Researcher: The target is a GNAT family protein from Leuconostoc falkenbergense: MSICTADWFANLVGKHNRLRETDDILILAIFDKNHNHIGMIDVATLARTNMAWGELGYFIHNQLWRQGFAFEALSALMPYLAGNAGFHRIEAHVALENYASQNLLKKLGFSFETVRKGFMFENNKWTDKAVFYRNLN

The starting nanobody, numbered sequentially rather than by an antibody scheme, is: QVQLQESGGGLVQAGGSLRLSCAASGTISGRYFTGWYRQAPGKQREWVAGITDNGRTQYADFVKGRFTISRDNAKNTVFLQMNSLKPEDTAVYYCNRRPLGSAYDEEPWGKGTQVTVSS

Co-folded model of the target and the binder:
């Protein structure tokens, strides 16, 4: 895992340079050292200037969820988001019944803030989302 | 629940081509990542390719140059064009769509579509 973390960090620095040029969305594929696909992470810029505000999304394959890969990858991402990517506030939006993700976010230092009703269009309807956030600095 | 239906699988000779379709019911709103995955008997499900709602594509290393992921926004369908097929591409292929910007439980997998490549 540490070897995968080192490779992941090197890729993140490269993608930071592209993100700064466009300031769009960072989409990262997470692989282990055997090239197995672990999952995906996305970080979108919501606002800059006086907010420095980003939105975090991710998934980890069900069969790999309990192996700690999500925690390791997301933990390694946080310093990059605070530093090179220049974010202060990161939000994550989680289905109310997604206890695994909510617990992971708490473990990563995120705090529950509120429920946004009818916030995202999923499964042919507008769905409620729990809002988790972390202030990085 | 979002209903995703995979189709387009079949039996094909090595070197041949197939085009898989992933049809989702409902309108496209918000940001999505749609992925194609495959699982051979006794193996882990592995990611093949993915495309965002705004057209950014990514591919697993083993696919490079052989498969192309694309979408048709008018029909809410994502395609996987598979060329130069090899026997090791034999698997059940699944698609999955997840919202971007959300902490996500993986949605239930469908039945998939069988791709069989004979030598």
């Amino acid at each position: 895992m540490s070897i995968c973390t080192a490779d992941w960090f090197a890729n993140l620095v490269g993608k930071h340079n592209r993100l700064r040029e466009t300031d769009d969305i960072l989409i990262l594929a997470i692989f282990d050292k055997n090239h197995n696909h672990i999952g995906m992470i996305d970080v979108a810029t919501l606002a800059r200037t006086n907010m420095a505000w980003g939105e975090l999304g991710y998934f980890i394959h069900n069969q790999l969820w309990r192996q700690g890969f999500a925690f390791e990858a997301l933990s390694a991402l946080m310093p990059y988001l605070a530093g090179n990517a220049g974010f202060h506030r990161i939000e994550a939006h989680v289905a109310l019944e997604n206890y695994a993700s909510q617990n992971l976010l708490k473990k990563l230092g995120f705090s529950f803030e509120t429920v946004r009703k009818g916030f995202m269009f999923e499964n042919n309807k507008w769905t409620d989302k729990a809002v988790f956030y972390r202030n990085l600095n | 629940q979002v209903q995703l239906q995979e189709s387009g699988g079949g039996l094909v000779q090595a070197g041949g081509s197939l085009r898989l379709s992933c049809a989702a019911s409902g309108t496209i709103s918000g940001r999505y990542f749609t992925g194609w995955y495959r699982q051979a008997p006794g193996k882990q499900r592995e990611w093949v390719a993915g495309i965002t709602d705004n057209g950014r594509t990514q591919y697993a290393d083993f696919v490079k140059g052989r498969f192309t992921i694309s979408r048709d926004n008018a029909k809410n369908t994502v395609f996987l064009q598979m060329n130069s097929l090899k026997p090791e591409d034999t698997a059940v292929y699944y698609c999955n769509r997840r919202p971007l910007g959300s902490a996500y439980d993986e949605e239930p997998w469908g039945k998939g579509t069988q791709v069989t490549v004979s030598s």

How does it sit?

Modeller: These structures are computed, so every verdict on binding is a prediction. The binder's CDR3 runs along a target strand, with Ser102 and Tyr104 hydrogen-bonding backbone to backbone with target Tyr58. Binder Arg98 forms a salt bridge with target Asp42, while CDR1, CDR2 and the framework add flanking contacts.

Researcher: Tell me what Gln58Val with Asp105Thr does to affinity.

Modeller: It raises predicted affinity, making this the current lead. In CDR2, Val58 gives up a hydrogen bond to target Ile27's backbone. In CDR3, Asp105 grazed target Asn98, and Thr105 also brushes Ile60 and Ser101. Such light contacts don't explain the gain.

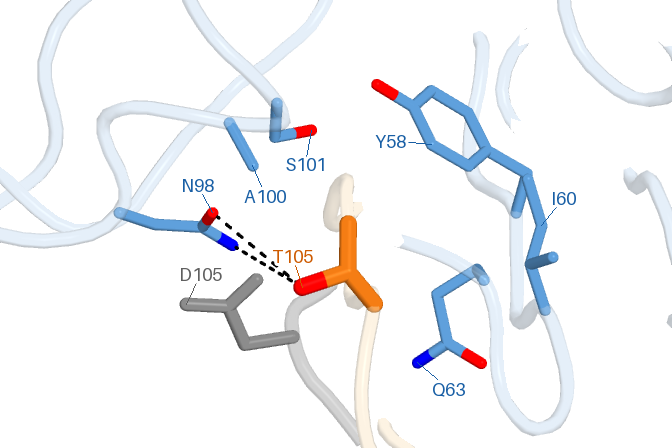
Asp105Thr, with the old side chain gray, the new one orange, and target residues including Ile60, Asn98 and Ser101 blue. These views use one predicted model apiece and draw its polar contacts as dashes; some don't hold up in repeat predictions, and the text doesn't count them.

Researcher: Does Arg56Met with Tyr104Arg hurt binding?

Modeller: No, predicted binding is essentially unchanged, so the lead stays. In CDR2, Met56 trades a salt bridge to target Asp23 and a hydrogen bond to Ile25 for nonpolar contact with Leu19 and Ile25. Arg104 keeps the backbone pairing but leaves target Phe59.

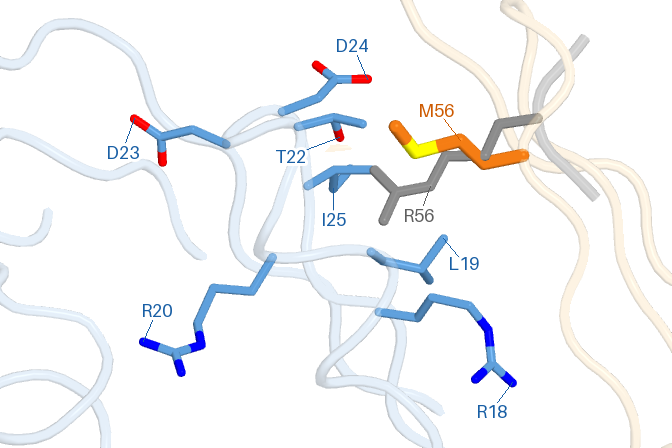
Arg56Met near target Leu19, Asp23 and Ile25.

Researcher: Would Arg56Leu with Tyr104Phe be a gain or a loss?

Modeller: A predicted gain, and it becomes the current lead. Leu56 drops the same polar bonds and only skims target Ile25, so those bonds seem dispensable. Phe104 sheds a hydroxyl while staying against target Tyr58 and Phe59. Neither mutation can be credited alone.

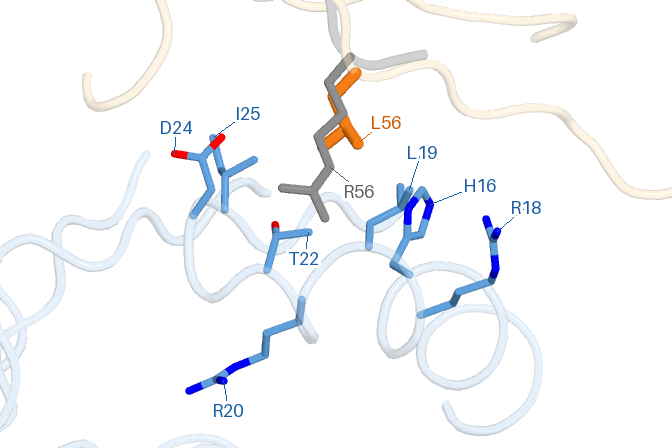
Arg56Leu near target Leu19, Asp24 and Ile25.

Researcher: What happens to binding with Asn54Met, Thr57Trp, Ser102Tyr and Phe104Gly?

Modeller: It likely drops sharply. In CDR2, Met54 loses the hydrogen bond to target Asp24, and Trp57 gains only glancing contacts. Tyr102 reaches target Met120 but loses serine's bond to the His93 backbone, while Gly104 has no ring to lay against Phe59. Glycine may also loosen the loop.

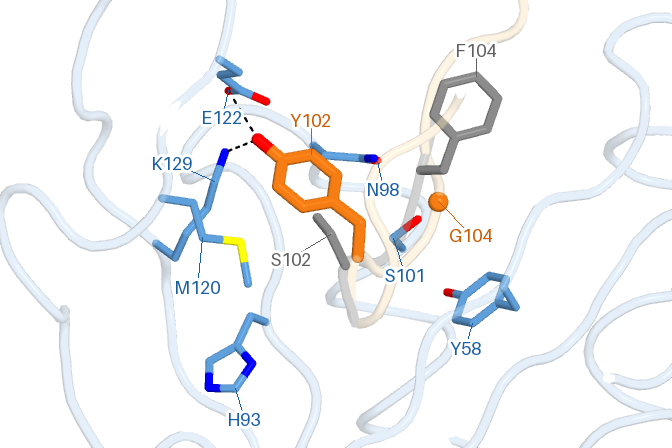
Ser102Tyr and Phe104Gly near target Tyr58, His93 and Met120.

Researcher: Is the Ser102Gly, Ala103Gly variant a poorer binder than the current lead?

Modeller: Yes, far poorer in the prediction, and the pose moves. Ser102 was bonded to target Tyr58, His93, Glu122 and Lys129, while Ala103 paired with His93 and nestled against Tyr58 and Val94. Only faint contacts remain. Consecutive glycines are probably too flexible to hold this pairing.

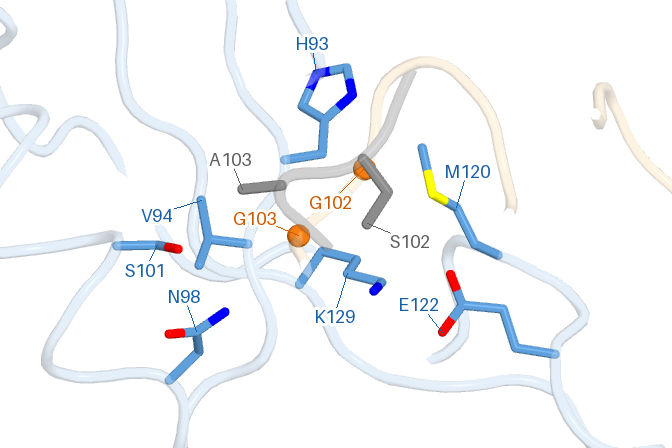
Ser102Gly and Ala103Gly near target His93, Val94, Glu122 and Lys129.

Researcher: Tell me what Pro99Val with Ser102Glu does.

Modeller: It greatly lowers predicted affinity. Val99 loses proline's contact with target Glu122. Glu102 forms a salt bridge with target Lys129 but also sits near Glu122, where like charges may repel. Serine's hydroxyl could bond to both.

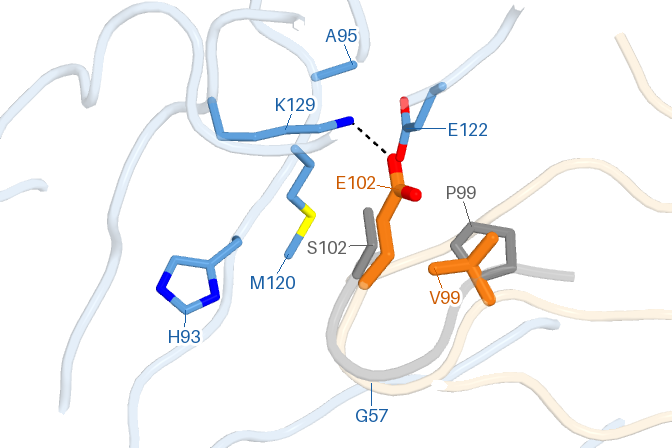
Ser102Glu and Pro99Val near target Glu122 and Lys129.

Researcher: Does Ser29Phe with Phe104Arg hurt?

Modeller: Yes, it hurts predicted binding. In CDR1, Phe29 adds target Trp126 to serine's contact with Phe121. Arg104 leaves target Phe59 and forms a salt bridge with Glu122, while binder Ser102 and Ala103 lose contacts with target His93 and Val94. Those losses may outweigh the additions.

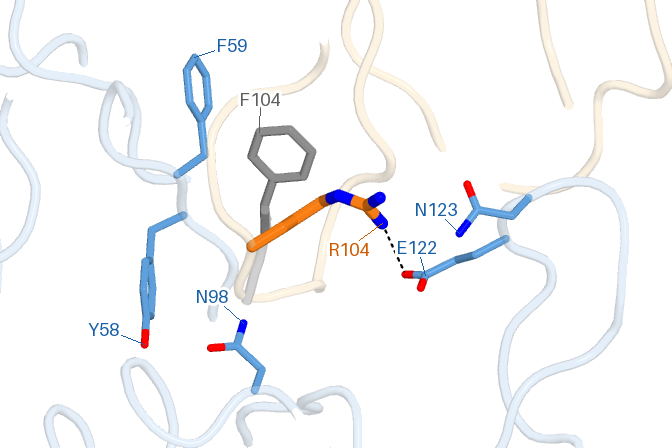
Phe104Arg near target Tyr58, Phe59 and Glu122.

Researcher: Would Asn54Ser, Thr57Ile, Val58Pro and Ala103Gln be a gain or a loss?

Modeller: A predicted loss. Ser54 keeps the bond to target Asp24, Ile57 stays off the interface, and Pro58 meets target Leu19. Gln103 bonds to target Leu56 and Asn98 but loses alanine's backbone pairing with His93, perhaps because its bulk displaces the loop.

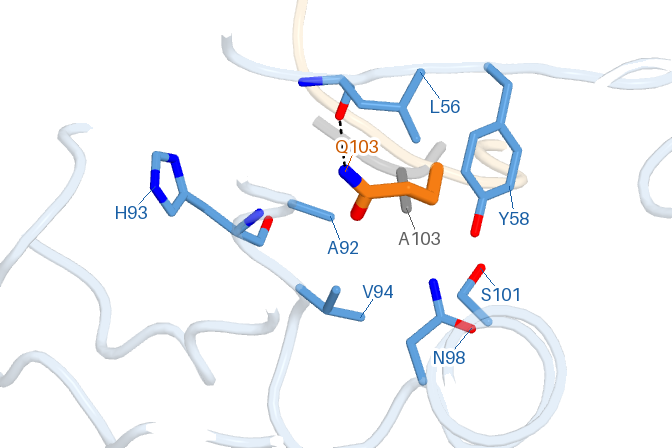
Ala103Gln near target Leu56, His93 and Asn98.

Researcher: What happens with Asn54Asp and Val58Leu?

Modeller: Binding likely goes down. Leu58 reaches target His16 and Ile27, where valine had no stable contact. But Asp54 replaces a hydrogen bond to target Asp24 with a close approach of negative charges, a plausible cost.

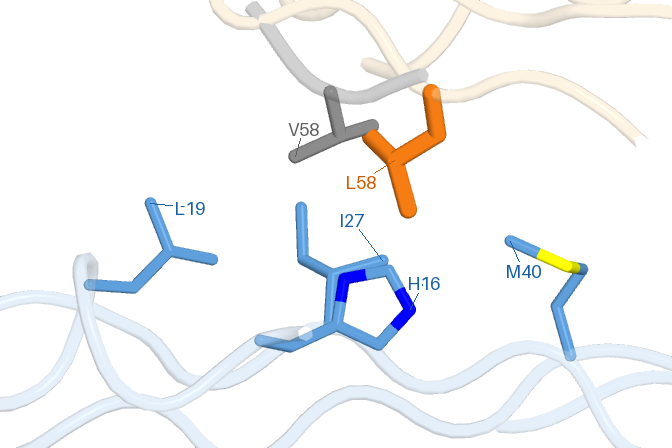
Val58Leu near target His16 and Ile27.

Researcher: Is the variant with Asn54Gly, Leu56Met, Gly101Arg and Phe104Arg poorer than the current lead?

Modeller: Yes, it is predicted to be much poorer. Gly54 loses target Asp24, Met56 rests against Leu19, and Arg104 again leaves Phe59. Arg101 keeps glycine's backbone bond to target Asp42 and adds a salt bridge to Glu55, yet neighbouring Pro99 and Ser102 lose contacts.

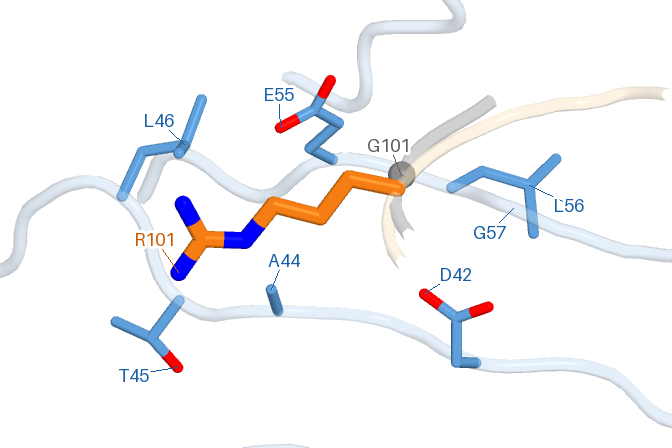
Gly101Arg near target Asp42, Ala44 and Glu55.

Researcher: Tell me what Arg98Lys with Gly101Arg does.

Modeller: It lowers predicted affinity. Arg101 again reaches target Glu55, but Lys98, though still against Phe59, loses the salt bridge to Asp42. Arginine's longer reach and forked tip may matter beyond its charge.

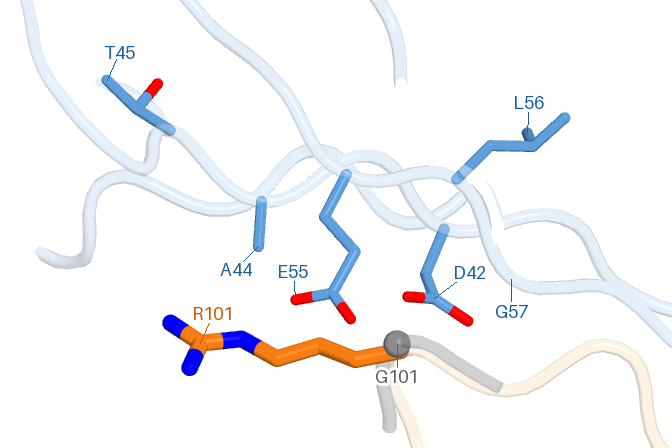
Gly101Arg near target Asp42 and Glu55.

Researcher: Does Phe33Pro with Thr57Arg hurt?

Modeller: Yes, predicted binding suffers badly, and the binder repositions. Pro33 still touches target Ile27 and Met40, and position 57 still has no lasting contact, but CDR3 loses bonds to target Asp42 and His93. Proline may distort the backbone at the end of CDR1.

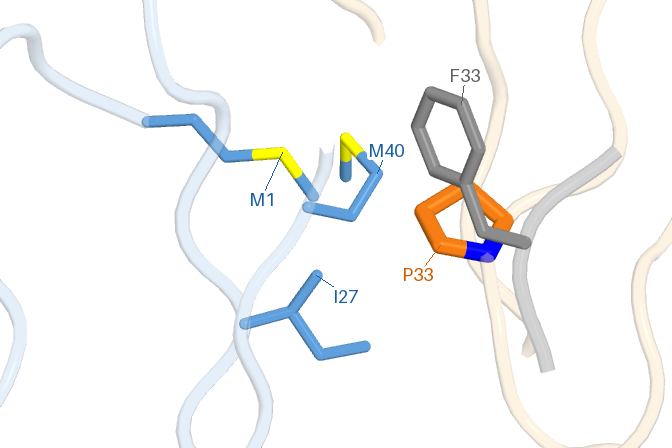
Phe33Pro near target Ile27 and Met40, with the old binder laid onto the new pose.

Researcher: Would Arg98Tyr with Phe104Tyr be a gain or a loss?

Modeller: A predicted loss. Both tyrosines contact target Phe59, but position 98 loses its salt bridge to Asp42 and position 104 its pairing with Tyr58. Earlier designs made that pairing with Tyr104, so I suspect the missing arginine.

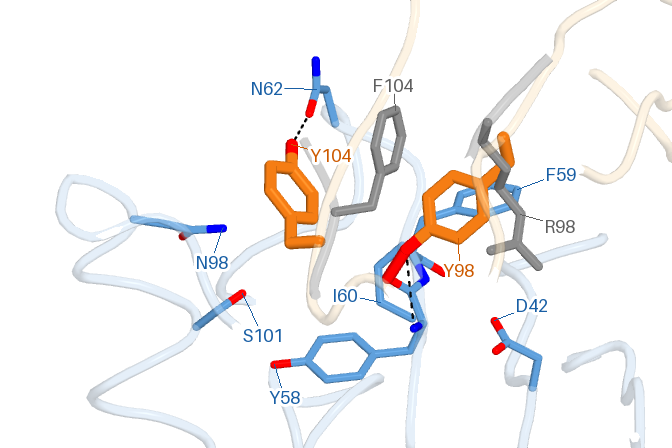
Arg98Tyr and Phe104Tyr near target Asp42, Tyr58 and Phe59.

Researcher: What happens with Ser29Glu, Asn54Asp, Phe104Thr and Glu107Leu?

Modeller: Binding likely goes up, and this becomes the current lead. Glu29 adds contact with target Trp126. Asp54 this time forms a salt bridge with target Arg18, so its effect seems to depend on context. Thr104, whose branched side chain suits strands, retains target Tyr58 and Phe59, and Leu107 gives up a faint touch on Asn123. Binder Ser102 loses bonds to target His93 and Glu122, so those appear expendable. No single mutation can take the credit.

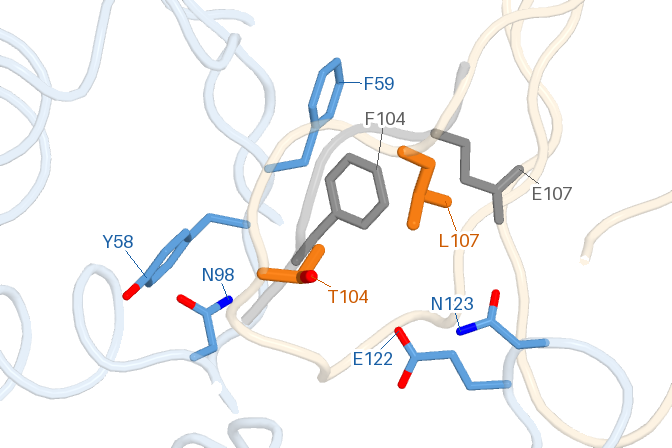
Phe104Thr and Glu107Leu near target Tyr58, Phe59 and Asn123.

Researcher: Is the variant with Gly26Arg, Arg31Pro, Arg98Lys and Pro99Asp poorer than the current lead?

Modeller: Yes, far poorer as modelled, with an altered pose. In CDR1, Arg26 finds no partner, while Pro31 settles against target Ile25 and Ile27, where arginine only brushed Ile25. Lys98 again loses target Asp42, and Asp99 loses Glu122, which could repel it.

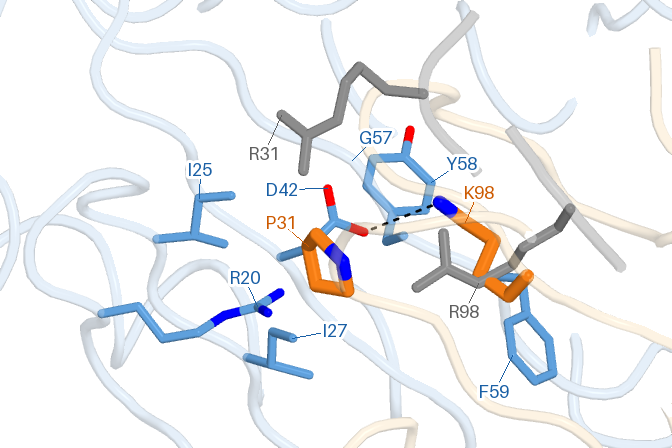
Arg98Lys and Arg31Pro near target Ile25, Ile27, Asp42 and Phe59.

Researcher: Which design is best overall?

Modeller: The one carrying Ser29Glu, Asn54Asp, Arg56Leu, Gln58Val, Tyr104Thr, Asp105Thr and Glu107Leu. It is predicted to bind far better than the start, with a confidently modelled interface: QVQLQESGGGLVQAGGSLRLSCAASGTIEGRYFTGWYRQAPGKQREWVAGITDDGLTVYADFVKGRFTISRDNAKNTVFLQMNSLKPEDTAVYYCNRRPLGSATTELPWGKGTQVTVSS

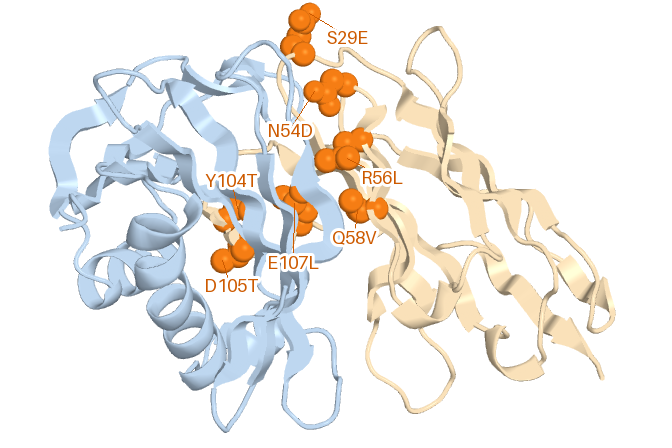
The final complex, with the target pale blue, the binder pale orange and side chains that differ from the start as orange spheres.

Researcher: What does this target want from a binder?

Modeller: The predictions favor a CDR3 whose backbone pairs with target Tyr58 and His93. They favor binder Arg98 facing target Asp42, Pro99 against Glu122, and the small Gly101, Ser102 and Ala103. Position 104 can be phenylalanine or threonine, both contacting target Phe59.

Around that core, they favor nonpolar binder residues: Phe33 and Trp47 over target Met40, and Leu56 and Val58 along the strand from target Val13 to His16. Binder Glu29 lies against target Phe121 and Trp126, Thr105 against Trp65, and Asp54 fits when it reaches Arg18.

Although mutations always came in groups, the predictions argue against replacing Arg98, putting bulk or consecutive glycines at 101 to 103, adding prolines to CDR1, or bringing acidic side chains close to target Asp24 or Glu122.